# Fitting a minibinder to an acylphosphatase

The target is an acylphosphatase from a candidate division NC10 bacterium: MGDPKSKPDDLVSLEVRVFGRVQGVGFRYFAHDAARRLRLVGYVANVPDGSVRAYAEGPREALMEFLRQMEHGPAGAHVREARSHWGPATGQYTYFGIERAGW

The starting design is a minibinder of 75 residues: SKEALELLKLFLENLQDEDDIREARGHLEAKRKENPGTPLGEMAEKVLKLADKAGSVEEFKEFMKEYLKEQRRRQ

Folding the sequences together gives this model.
């Protein structure tokens, strides 16, 4: 397990918002499952406008894979559009949570 | 399996209304399809049947709690 890229200053954040038939199809559990496998922290929530918003912190490569998974979604979803924004990690999350409503 | 039990606990933490059941059902359907013949797929099938049988969110939660208790005994 020699990964020299695990330093704190190599951590970034990713915010993803997915639109389409994305609520009520297990998307938040799908995102949680993906984040746990990728060892990411953050949260996912349904947004009142019908979209799903995920925020994750971790290594850039893991977040790139997380983004790819959010763009596909679970089998019951149809992702019409995904918007993403990258930024610095805050370091304020210790796990990846499911929230009932965002924003 | 450990993954199955963790998923059940996550459902119990997040079920409050009928929309939550629909979302959990969607996730379970995916797990069943992806994991045929495994403990996780078997759990998904069983819990989907419990969701079909339940007449309310609270009854579904009670069914899942009993299922979880039974699975811990077998662990």
């Amino acid at each position: 397990m020699g990964d020299p890229k695990s330093k704190p200053d190599d951590l970034v954040s990713l915010e993803v918002r997915v639109f389409g038939r994305v609520q009520g199809v297990g998307f938040r559990y799908f995102a949680h499952d993906a984040a746990r496998r990728l060892r990411l922290v953050g949260y996912v929530a349904n947004v009142p406008d019908g979209s799903v918003r995920a925020y994750a912190e971790g290594p850039r490569e893991a977040l790139m894979e997380f983004l790819r998974q959010m763009e596909h979604g679970p089998a019951g979803a149809h992702v019409r559009e995904a918007r993403s924004h990258w930024g610095p990690a805050t370091g304020q999350y210790t796990y990846f949570g499911i929230e009932r409503a965002g924003w | 399996s450990k993954e199955a039990l963790e998923l059940l606990k996550l459902f119990l933490e997040n079920l409050q209304d009928e929309d939550d059941i629909r979302e959990a059902r969607g996730h379970l359907e995916a797990k069943r399809k992806e994991n045929p013949g495994t403990p996780l797929g078997e759990m998904a099938e069983k819990v989907l049947k419990l969701a079909d049988k339940a007449g309310s969110v609270e009854e579904f939660k009670e069914f899942m709690k009993e299922y979880l208790k039974e699975q811990r005994r077998r662990q």

The site centres on a target helix carrying F27, R28, Y29, H32, D33 and R36. The target's G24–G26 loop leads into that helix, and another loop supplies I98 and R100. The binder meets this surface with its first two helices and the loop between them.

Every structure and every effect on binding described here is computed rather than measured. Each variant changes the running best, initially the starting design, and is compared with it.

## The helices around target Y29

Binder R22, in the second helix, only grazes target G24. What does R22Y do? The variant is expected to be a much weaker binder, and it has no reliable placement on the target. So slight a contact does not explain the loss.

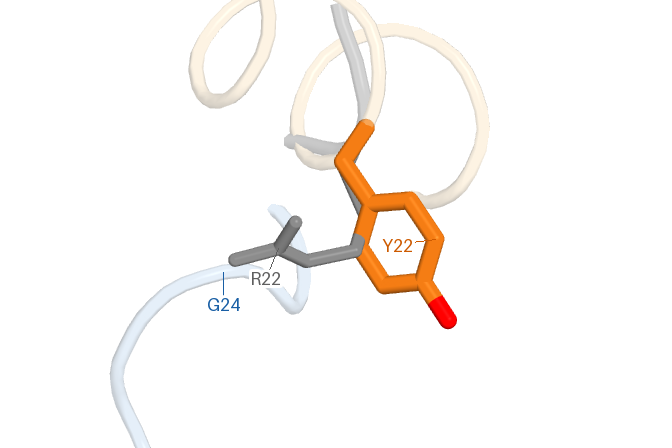
R22Y laid onto the earlier design's pose, with the old side chain gray, the new one orange and target G24 blue. Dashes in these pictures mark polar contacts in a single prediction; the discussion ignores those that don't recur across predictions.

Next door, binder E23 rests against target G26, R28 and Y29, hydrogen-bonds to the backbone of F27 and R28, and forms a salt bridge with R28. How does E23Q fare? A far weaker binder is expected, with an uncertain pose. Glutamine keeps the length but drops the charge, which probably suits both the arginine and the exposed backbone NH groups at the start of the target helix.

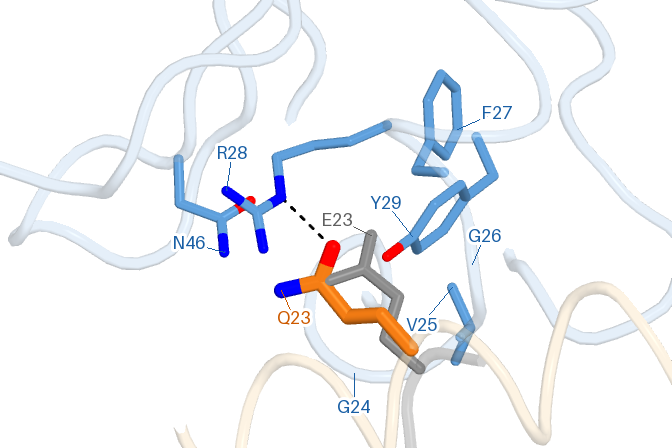
E23Q with target G26, F27, R28 and Y29.

Binder H27, a turn further along, lies against target Y29. What follows from H27F? This variant is expected to be a weaker binder, and its position is unresolved. Phenylalanine keeps a ring but lacks histidine's polar nitrogens, which may matter here.

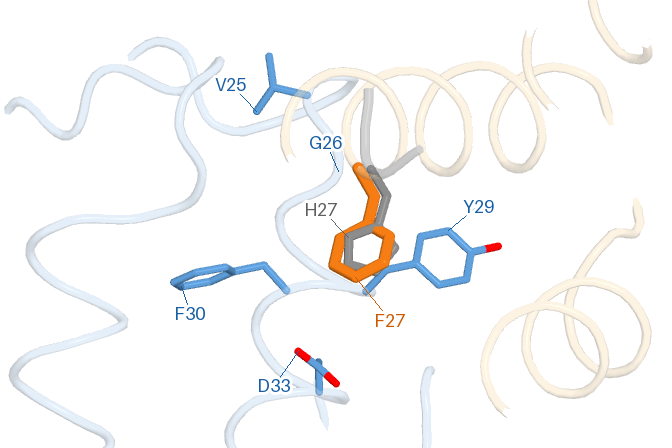
H27F with target V25, Y29, F30 and D33.

In the first helix, binder N14 touches target I98. How does N14Y compare? It is expected to bind much more weakly. No dependable complex emerges, though one possibility is that the ring needs more room than I98 leaves.

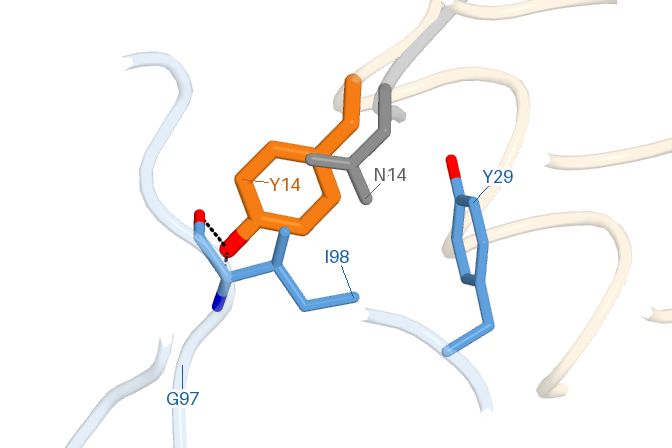
N14Y with target Y29, G97 and I98.

What happens when E23T replaces the binder glutamate that reaches target R28 and the nearby backbone? The expectation is a much weaker binder, without a settled pose. Threonine is short and branches close to its own backbone, so it may both miss those partners and sit poorly in a helix.

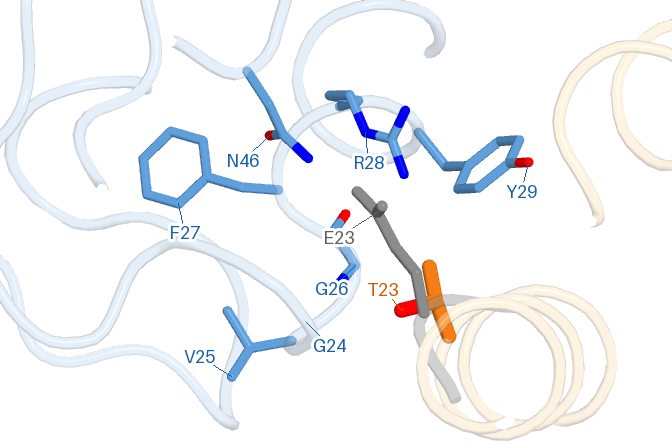
E23T with target G26, F27, R28 and Y29.

Binder E23 also leans on target G26 and Y29. How does a ring serve there, in E23H? Binding is expected to be far weaker, and the binder cannot be placed with confidence. Histidine can form hydrogen bonds, but its rigid ring may aim them poorly for this site.

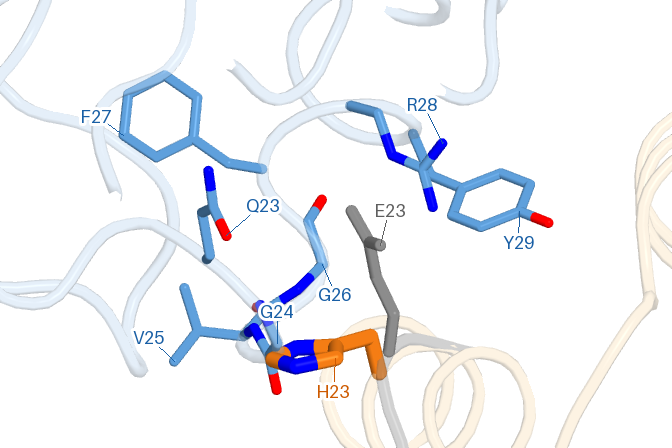
E23H laid onto the earlier design's pose, with target residues Q23 through Y29.

E23A puts a methyl group where the binder's glutamate meets target F27 and R28. What is the effect? This variant is expected to be a much weaker binder, with no trustworthy pose. Alanine suits helices, but its side chain cannot hydrogen-bond to the target backbone, a likely reason for the loss.

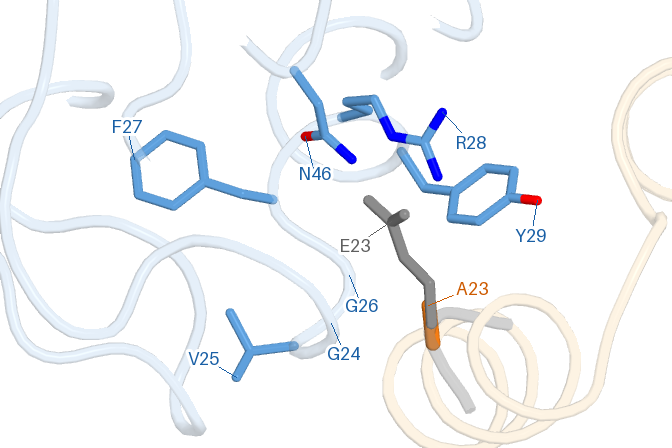
E23A with target G26, F27, R28 and Y29.

## The loops on both sides of the interface

Binder D17, in the loop between the helices, forms a salt bridge with target R100. Where does D17P lead? A much weaker binder is expected, and its docking is unclear. Proline removes the charge and restricts the backbone, and either could disturb a stretch where binder Q16 and D20 also engage that arginine.

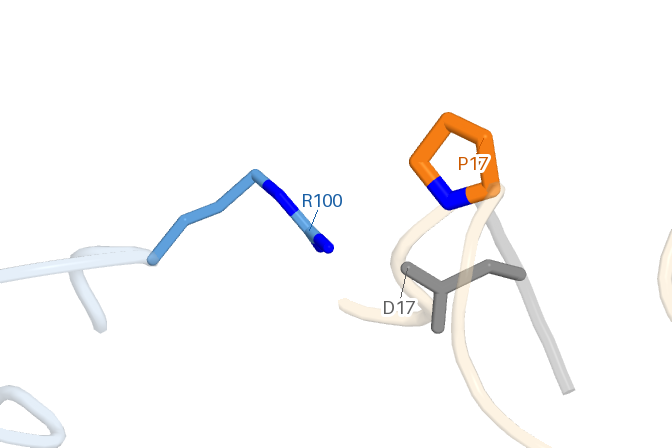
D17P laid onto the earlier design's pose, with target R100.

Binder G26, in the second helix, makes only glancing contact with target V25. What does G26A bring? The variant is expected to be a stronger binder and becomes the running best. The new methyl group nestles against V25. It probably helps by covering nonpolar surface, and alanine may also steady the helix better than flexible glycine.

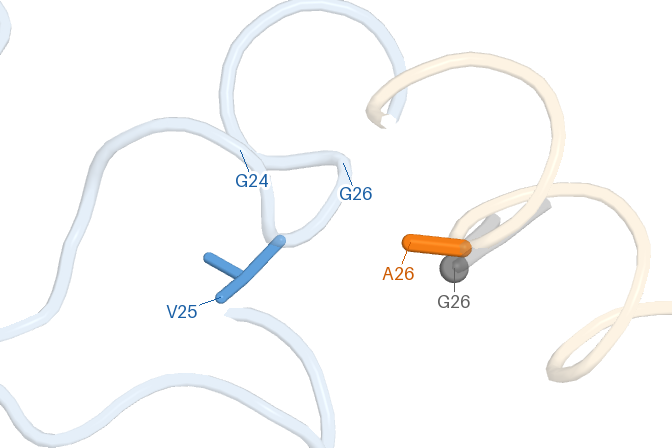
G26A with target G24, V25 and G26.

## Along the target helix

Binder L10, in the first helix, sits among target Y29, H32 and I98. With G26A in place, how does L10T do? It is expected to be a much weaker binder. Threonine still touches Y29 and H32 but loses I98, suggesting that leucine's nonpolar reach helps it span the target's helix and loop.

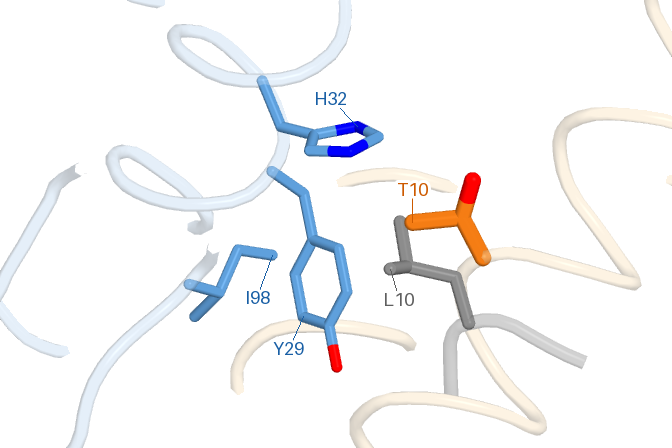
L10T with target Y29, H32 and I98.

In the G26A design, binder E23 hydrogen-bonds to the target's F27 backbone, pairs with R28 and touches Y29. What does E23Q do in this setting? Much weaker binding is again expected, with no reliable pose. The added alanine apparently cannot make up for what glutamine gives away.

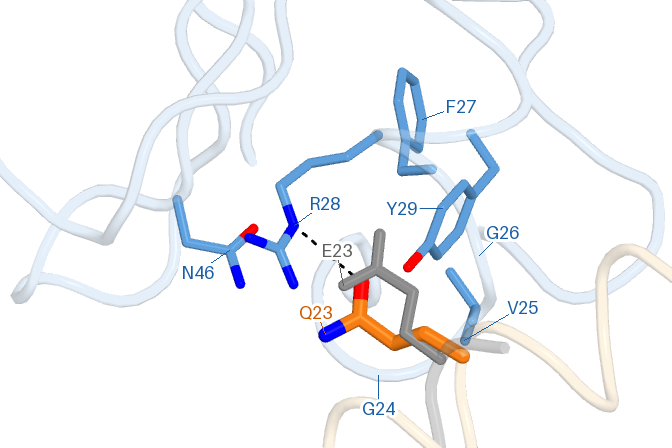
E23Q with target G24, G26, F27, R28 and Y29.

Further along the second helix, binder K31 forms a salt bridge with target D33. How does K31F turn out? It is expected to be a far weaker binder, and its placement is in doubt. Phenylalanine cannot pair with aspartate, and a nonpolar ring is probably a poor neighbour for that charge.

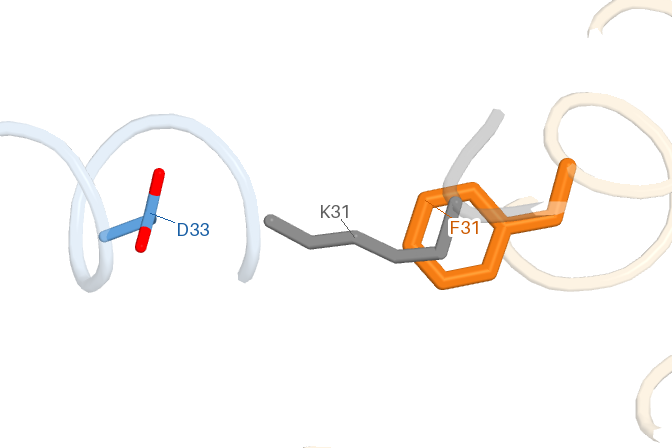
K31F with target D33.

What of E23N, which puts a short amide where the binder's glutamate meets target F27, R28 and Y29? The variant is expected to be a weaker binder. Asparagine lies against target G24, G26 and Y29 and hydrogen-bonds to the backbone of V25 and G26. These bonds to the loop may partly offset the lost contacts with F27 and R28.

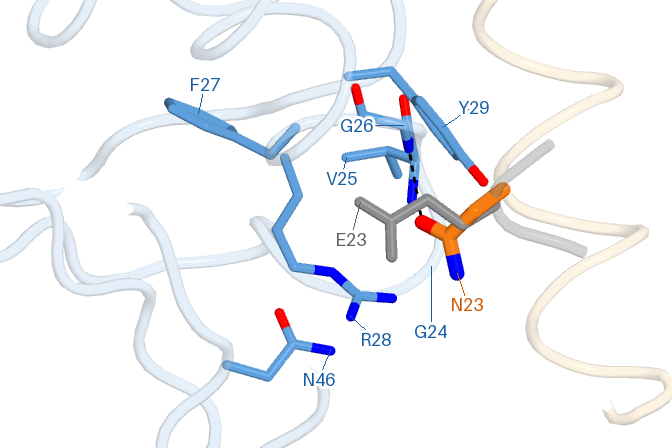
E23N with target G24, V25, G26 and Y29.

Binder F11, in the first helix, presses against target Y29. What comes of F11M? A stronger binder is expected, making G26A+F11M the running best. Methionine touches the same tyrosine, so the contacts alone do not explain the gain. Its flexible chain may fit against the ring more comfortably than phenylalanine does.

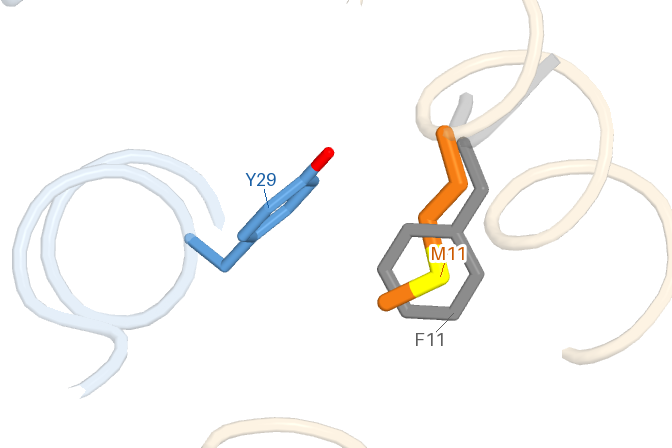
F11M with target Y29.

## The surfaces around target R28 and I98

In G26A+F11M, binder E23 has its starting contacts, including the target's F27 and R28 backbone and the salt bridge with R28. How does E23Q behave here? It is expected to be a much weaker binder. Glutamine touches target G24 and Y29 and hydrogen-bonds to R28, probably a poor substitute for the glutamate's interactions. Binder K31 also comes close to target R37, and these positive charges may repel.

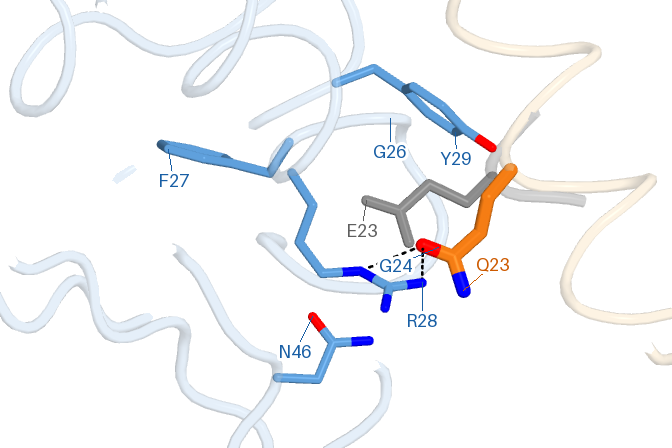
E23Q with target G24, R28 and Y29.

And what if E23N replaces that same binder glutamate, with its bonds to target F27 and R28? This time the variant is expected to bind about as strongly as the running best, which keeps E23. Asparagine hydrogen-bonds to the target's G26 backbone and rests against G26 and Y29, while binder Q16 loses its hydrogen bond to target R100. A different backbone contact can apparently stand in for the glutamate's in this setting, so the charge is not indispensable.

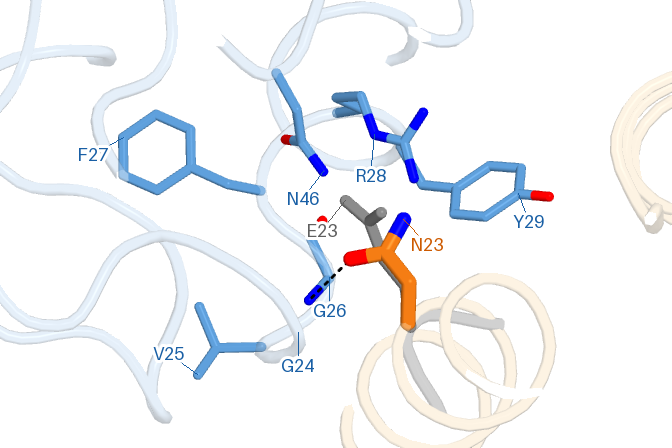
E23N with target G26, F27, R28 and Y29.

Binder L10 still spans target Y29, H32 and I98. What does the larger side chain of L10F do? Binding is expected to be much weaker, although phenylalanine touches the same residues. Elsewhere, binder N14 gains a backbone hydrogen bond with target R100, binder A24 meets target Y29, and binder Q16 loses its hydrogen bond to R100. These shifts suggest that the ring nudges the interface into a less favorable fit.

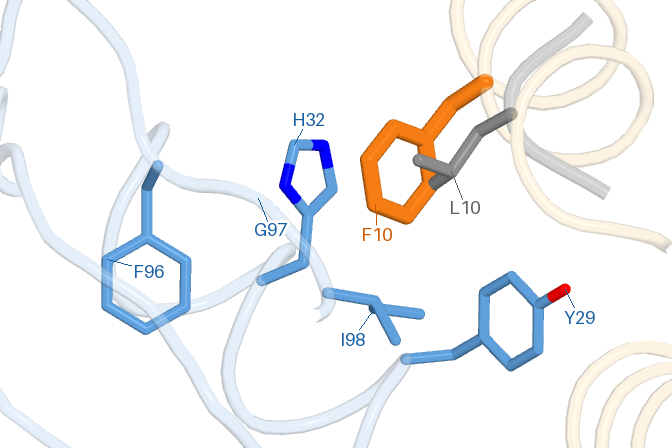
L10F with target Y29, H32, F96 and I98.

How does E23W fare, setting tryptophan where the binder's glutamate contacts target G26 through Y29? A far weaker binder is expected, and no convincing pose is found. The indole is probably too bulky to approach the target backbone as glutamate or asparagine does.

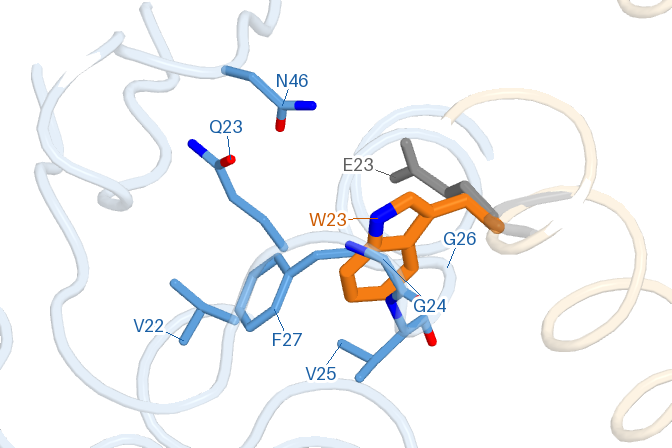
E23W laid onto the earlier design's pose, with target V22 through F27 and N46.

L10Q places a polar side chain where the binder's leucine meets target Y29, H32 and I98. What results? The variant is expected to be a much weaker binder. Glutamine keeps H32 and I98 but loses Y29, and its amide is probably ill suited to this largely nonpolar patch.

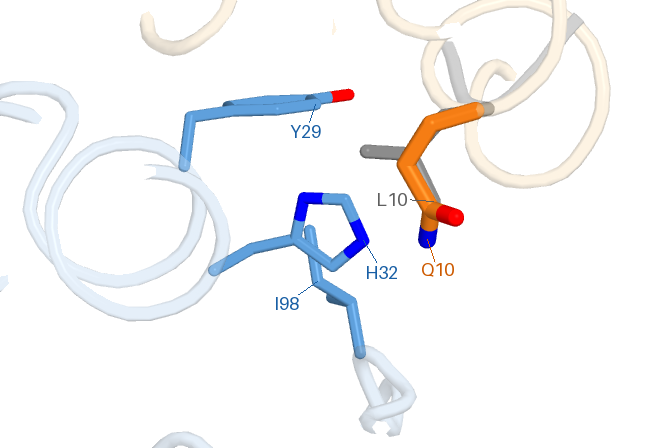
L10Q with target Y29, H32 and I98.

## The whole interface

The best design overall is G26A+F11M: SKEALELLKLMLENLQDEDDIREARAHLEAKRKENPGTPLGEMAEKVLKLADKAGSVEEFKEFMKEYLKEQRRRQ

It is expected to be a much stronger binder than the starting design, and its interface is predicted with confidence. Most starting contacts persist, although the salt bridge from binder E6 to target R36 is absent and binder E3 lies near the like charge of target D33.

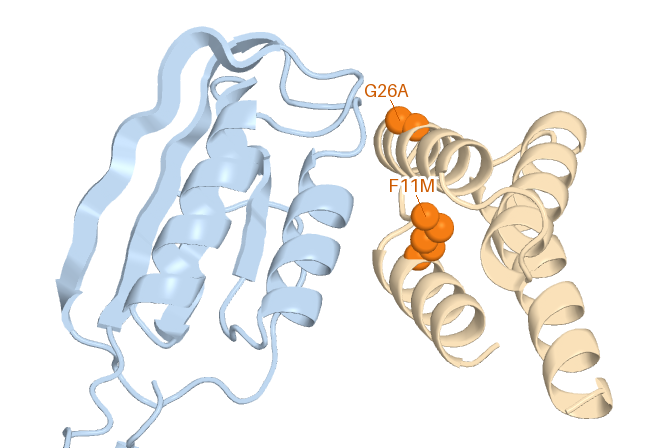
The final complex, with the target pale blue, the binder pale orange and the side chains changed by G26A+F11M as orange spheres.

The predictions favor closely fitted nonpolar side chains around target Y29 and V25. Leucine at binder position 10 spans target Y29, H32 and I98, and the smaller, more polar and aromatic replacements tried all do much worse. Methionine is preferred to phenylalanine at binder position 11, against Y29, and alanine to glycine at position 26, against V25.

Binder position 23 appears to need a side chain that can hydrogen-bond to the backbone near the start of the target helix. Glutamate, which also pairs with target R28, is the most dependable choice. Asparagine matches it only once F11M is present, and glutamine falls well short in every setting tried.

Around this centre, the predictions favor keeping complementary charges, with binder D17 facing target R100 and binder K31 facing target D33. Binder D20 pairs with target R28 and R100, though no variant tests it. They argue against proline at binder position 17, threonine or alanine at 23, and the aromatic replacements tried at 14, 22, 23, 27 and 31.